Editing a minibinder against an ArsR/SmtB family metalloregulator

The target was a metalloregulator of the ArsR/SmtB family of transcription factors.

Target sequence: MRIFDILGDPVRRRILELLGTREMSAGELVEAIRGEFGISQPAVSQHLRVLREGGLSVVRAEAQRRLYTLRAEPLAEIEAWLAGFHTKPAKASDKKLRKEAKHGKKRKKHKAALAHLPKVPKRRKSKS

Starting binder sequence: MKTLEEYVAEIARENRISDETAEAFKRWVEREYGDRWDYADKHAKPNLFAALMDFEIEQRQAAQ

All structures and binding changes described here were computed by a model that predicts a complex and scores its interface; none was measured.

The first step changed K to S at position 45, in the binder's third helix, where the lysine lay against target Q41. The result was a large predicted loss of affinity, and the starting design remained the running best. The serine only grazed Q41, and binder H43 no longer packed against target E31. In this setting, the short side chain probably could not replace the contact surface of the lysine.

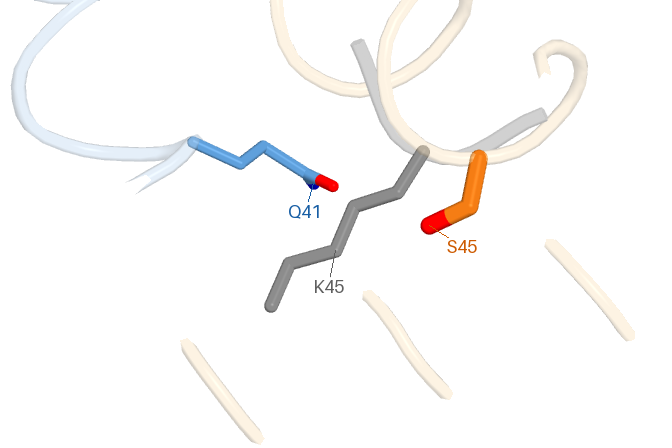
K to S at binder position 45 beside target Q41, with the old side chain in gray, the new one in orange and the target in blue. In every panel, a dashed line is a polar contact in that particular model; a bond that most other predictions lack is treated as absent in the text.

Step two made two edits in the same helix, N to E at position 47 and L to F at position 52. The asparagine had rested against target Q64, while the leucine had no steady partner on the target. The variant ranked far lower than the running best and was dropped. It could not be placed on the target with confidence, so there were no contacts to show which edit was responsible.

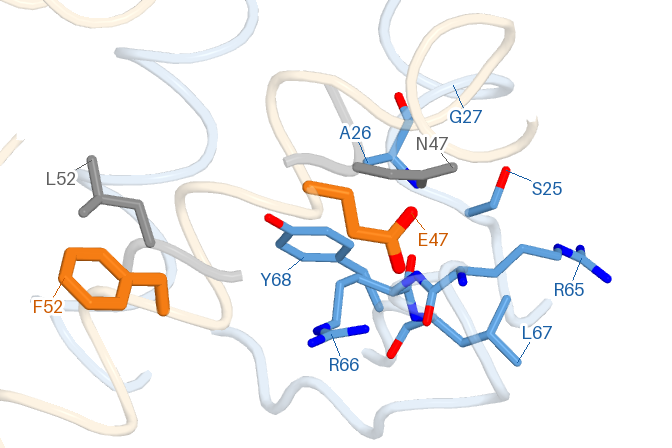
N to E at position 47 and L to F at position 52, laid onto the earlier design's pose, with target S25 to G27 and R65 to Y68.

Step three changed F to Y at position 49, a third-helix residue whose ring touched target S45 and R49. This edit was expected to reduce affinity sharply and was not kept. The tyrosine still touched S45 but met target P42 in place of R49. Tyrosine differs only by a hydroxyl, which needs room and a polar partner, and accommodating it may have shifted the ring unfavorably in this version of the binder.

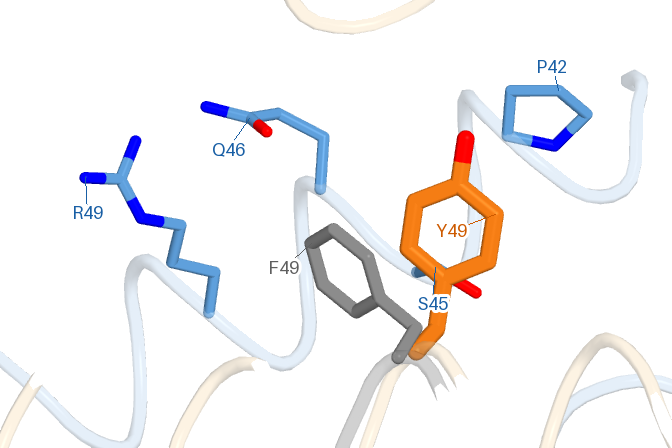
F to Y at position 49, with target P42, S45, Q46 and R49.

Step four combined K to S at position 45 with L to F at position 52. Of the old residues, only the lysine had a steady target contact, with Q41. The pair underperformed the running best in silico by a wide margin and was discarded. No reliable binding arrangement emerged, and the phenylalanine evidently did not offset the cost seen with the serine alone.

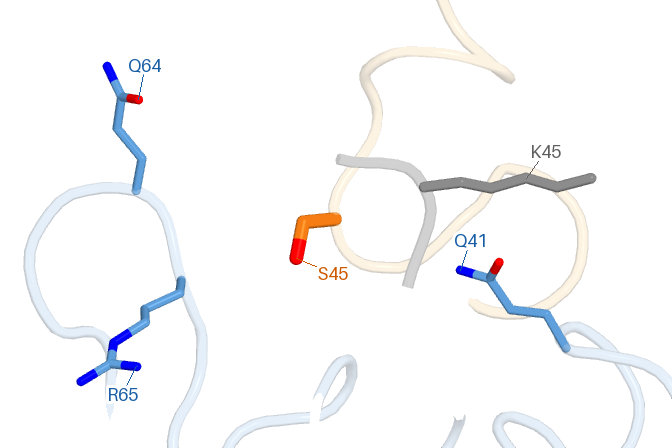
K to S at position 45, with target Q41, Q64 and R65.

Step five reversed two charges, with E to K at position 14 and K to E at position 42. Binder E14, in the first helix, touched target P42, and binder K42, in a loop, formed a salt bridge with target E31. The variant was far inferior by the score and was set aside. Its placement was uncertain. Repulsion between the new glutamate and target E31 was a plausible cause, although neither edit was tried alone.

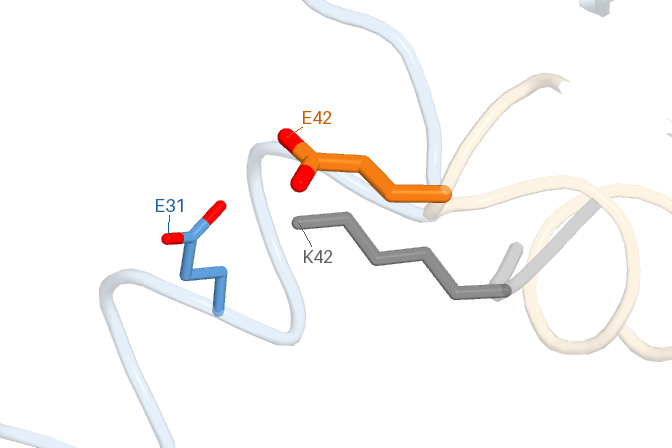
K to E at binder position 42, with target E31.

Step six changed N to S at position 47, shortening the side chain that lay against target Q64. A large predicted loss followed, leaving the starting design in place. The model found no dependable complex. Because this was a single edit, it showed that position 47 was sensitive, perhaps because serine was too short to reach the target.

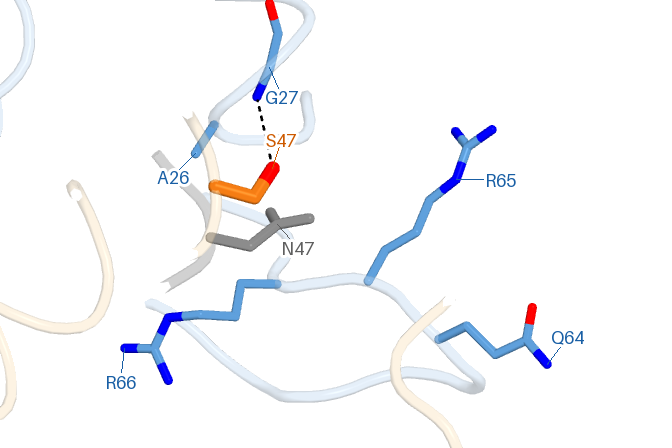
N to S at position 47, with target A26, G27, Q64, R65 and R66.

Step seven changed I to V at position 17, a binder loop residue with no consistent target contact. The variant ranked higher and became the running best, so V17 was carried forward. The valine made no steady contact either, leaving the gain unexplained by contacts. A slightly smaller branched side chain might have let the binder's own helices settle differently.

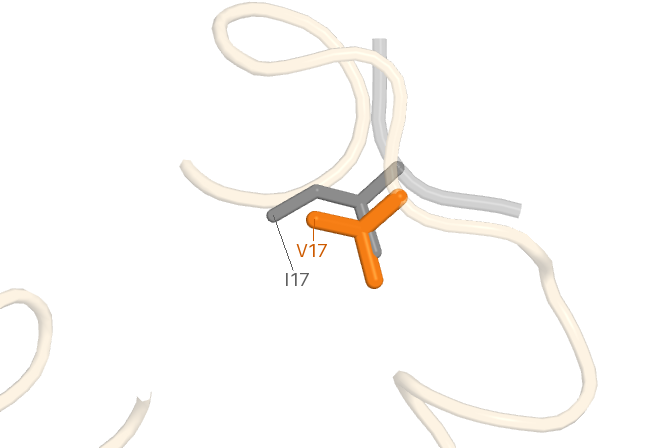
I to V at position 17, with no target residue near enough to be drawn.

Step eight changed R to Y at position 36 and M to Q at position 53. The arginine, in a loop, only brushed target Q64, whereas the methionine, in the third helix, lay against target R49 and R52. Together the edits were expected to reduce affinity greatly, and neither was retained. The binder had no trustworthy position on the target. Methionine can pack along the hydrocarbon stems of arginines, a role that polar glutamine may have filled poorly, but the tyrosine could also have contributed.

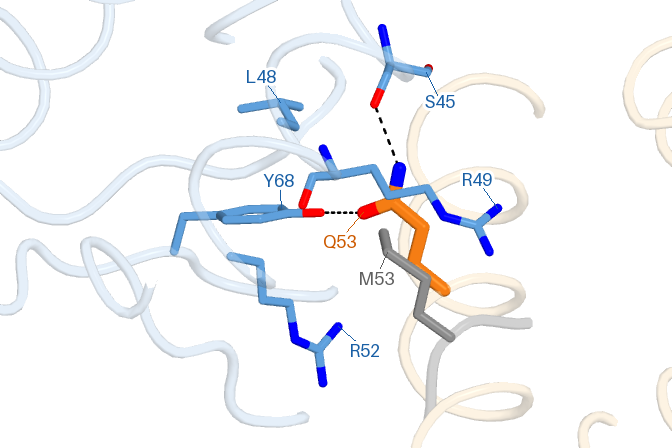
M to Q at position 53, with target S45, L48, R49, R52 and Y68.

Step nine changed N to D at position 15 and A to I at position 50. In the running best, the first-helix asparagine made only glancing contact with target Q46. The third-helix alanine sat against target R66 and hydrogen bonded through its backbone to target R52. This variant ranked far lower and was dropped. Its binding arrangement was unresolved. Isoleucine may have been too bulky where the helix approached the target so closely, though its effect could not be separated from that of the added charge.

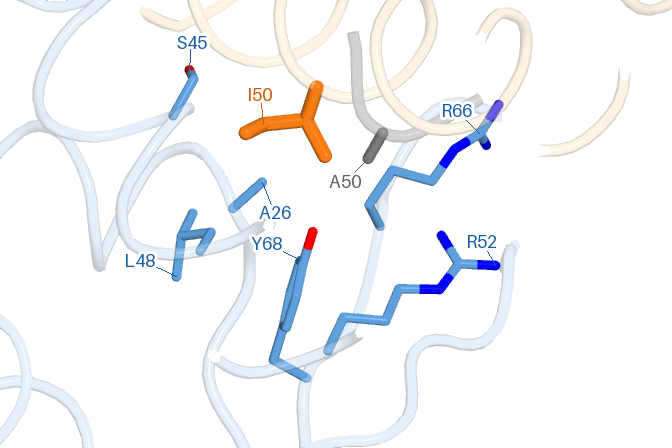
A to I at position 50, with target A26, S45, L48, R52, R66 and Y68.

Step ten changed H to Y at position 43 and F to I at position 49. The loop histidine touched target G27 and E31 and hydrogen bonded to the latter, while the phenylalanine lay against target S45 and R49. The predicted loss was large, and the running best stood. The model could not settle on a complex. The larger tyrosine might have disrupted the bond to E31, or branched isoleucine might have been a poor substitute for a flat ring.

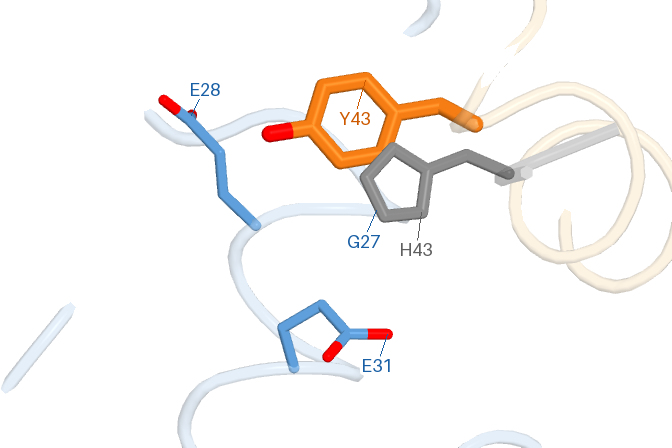
H to Y at position 43, with target G27, E28 and E31.

Step eleven changed H to L at position 43 and P to W at position 46. The histidine engaged target G27 and E31, and the proline, early in the third helix, nestled against target A26, V30 and Q41. The variant heavily underperformed in silico and was discarded. No reliable contacts could be read. Leucine's side chain cannot form hydrogen bonds, and tryptophan needs much more room than proline, so either edit could have spoiled the fit.

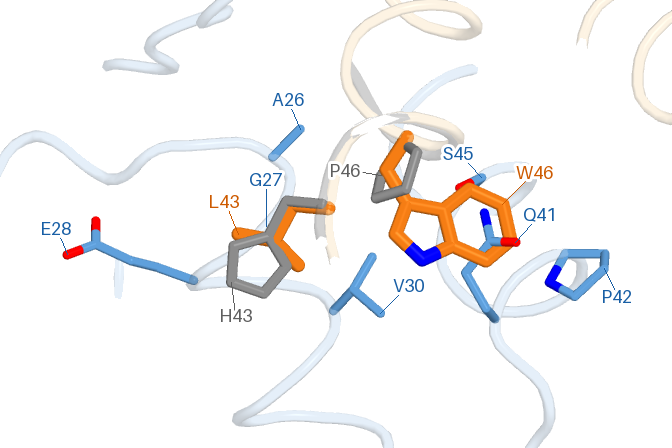
P to W at position 46 and H to L at position 43, laid onto the earlier design's pose, with target residues including A26, G27, V30 and Q41.

Step twelve paired K to S at position 45 with N to E at position 47. The old residues touched target Q41 and Q64, respectively. The pair was expected to enhance affinity, and both edits joined V17 in the running best. Binder S45 now hydrogen bonded to Q41. Binder E47 hydrogen bonded to target S25 and to the backbone of A26, G27 and R66, and it lay against A26 and R65. Nearby, binder P46 gained contact with target G27, while binder H43 stopped packing against target E31.

The glutamate probably suited this site because target A26 and G27 began a helix, where exposed backbone NH groups favor a negatively charged acceptor. Yet S45 had brought large predicted losses alone and with F52, as had E47 with F52, all before V17 was present. The serine and glutamate may have needed each other, or the valine, to seat the helix, so neither could take sole credit.

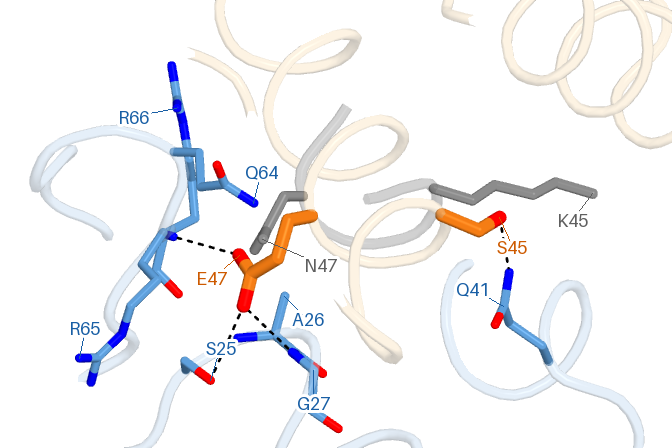
N to E at position 47 and K to S at position 45, with target S25 to G27, Q41 and Q64 to R66.

Step thirteen changed F to Y at position 49 and L to F at position 52. By then the ring at position 49 rested only on target S45, and the leucine still had no steady contact. The variant was superior by the score and became the running best. Binder Y49 spread across target Q41, P42 and S45, while binder F52 just grazed target R49. The broader tyrosine contact may have helped, but the edits were not separated here. Both had appeared in much lower-ranking variants, which suggested that their value depended on each other or on the edits adopted since.

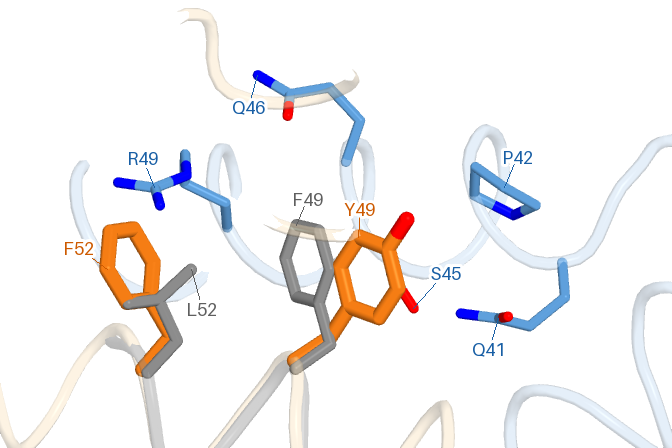
F to Y at position 49 and L to F at position 52, with target Q41, P42, S45, Q46 and R49.

Step fourteen changed P to Y at position 46 and E to L at position 47. The proline touched target G27, V30 and Q41, and the glutamate held its hydrogen bonds to target S25, A26, G27 and R66. A steep predicted loss ruled out the pair. The complex could not be modelled with confidence. Leucine had no way to reproduce those side-chain bonds, and tyrosine may have crowded the proline's site.

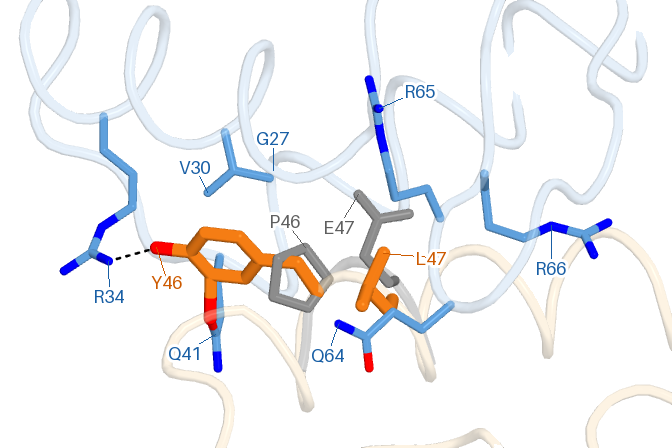
P to Y at position 46 and E to L at position 47, with target G27, V30, R34, Q41 and Q64 to R66.

Step fifteen changed E to D at position 47 and E to D at position 56. The former glutamate bonded to the target around S25 to G27 and R66, and the latter, farther along the third helix, formed a salt bridge with target R49. The variant ranked far below the running best and was not kept. Its position on the target was uncertain. Since aspartate preserves the charge but is one carbon shorter, reach or geometry probably mattered at one or both sites.

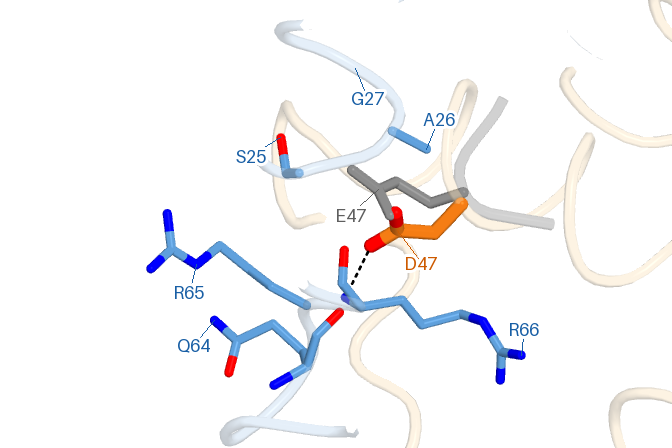
E to D at position 47, with target S25 to G27 and Q64 to R66.

Step sixteen changed H to Q at position 43 and E to Q at position 47. The histidine touched target G27 and hydrogen bonded to E31, while the glutamate bridged target S25 to G27 and R66. The variant was far inferior by the score, and the running best was unchanged. Binder Q43 still touched G27 but lacked the bond to E31. Binder Q47 kept only the contact with target R65 and the bond to the R66 backbone. Elsewhere, binder K42 lost its salt bridge to target E31 and binder A50 its backbone bond to target R52, although binder Y33 gained contact with target Q64. A neutral amide seemed a poor replacement for a carboxylate at the start of the target helix, but the histidine edit may have shared the blame.

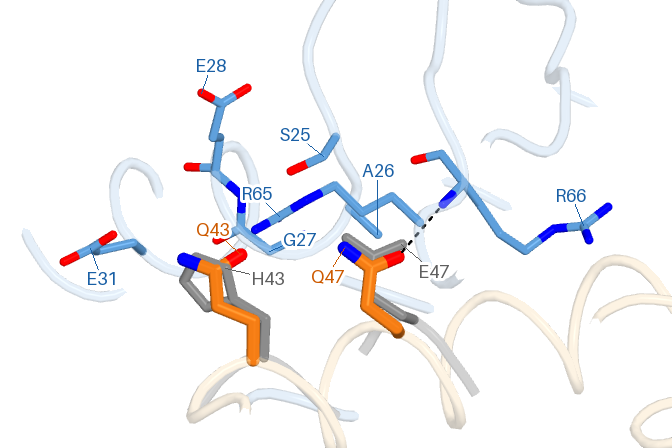
E to Q at position 47 and H to Q at position 43, with target S25 to E28, E31, R65 and R66.

The best design overall came from step thirteen. It carried V17, S45, E47, Y49 and F52, far outperformed the starting design in silico, and had a confidently predicted interface.

Final binder sequence: MKTLEEYVAEIARENRVSDETAEAFKRWVEREYGDRWDYADKHASPELYAAFMDFEIEQRQAAQ

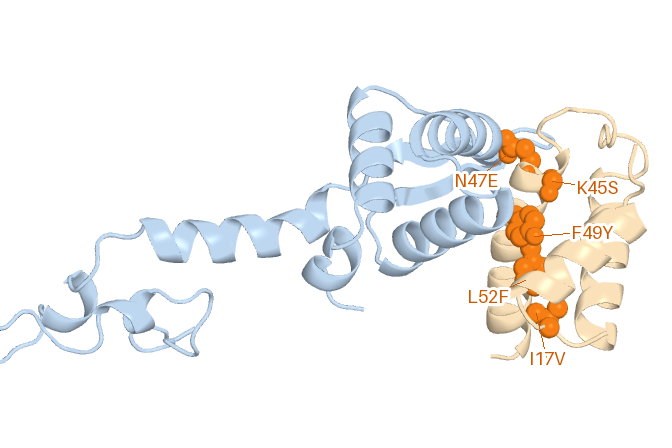
The whole final complex, with the target in pale blue, the binder in pale orange and the side chains that differ from the start as orange spheres.

The predictions favored a binder whose third helix carried most of the interface. At position 47 they favored glutamate, with the charge and length to reach target S25 and the backbone of A26, G27 and R66, together with serine at position 45 to bond to target Q41. Compact binder residues, P46 and A50, lay close against the target. An aromatic ring at position 49, tyrosine when accompanied by F52 and the earlier edits, covered target Q41, P42 and S45. Flexible, nonpolar M53 and acidic D54 and E56 of the binder met the target's arginines at 49, 52 and 66. Outside that helix, binder K42 and H43 offered target E31 a positive charge and a hydrogen bond, while binder Y33, W37 and the D38 backbone held the target loop at A63 and Q64. Valine was favored at binder position 17 despite making no steady contact.

The predictions disfavored variants that shortened or neutralized binder E47, added bulk at 46 or 50, reversed the charge at 42, replaced H43, made 53 polar or removed the ring at 49, although these warnings all came from paired edits. They also favored judging edits in combination, since four of the five in the best design had first appeared in variants with large predicted losses.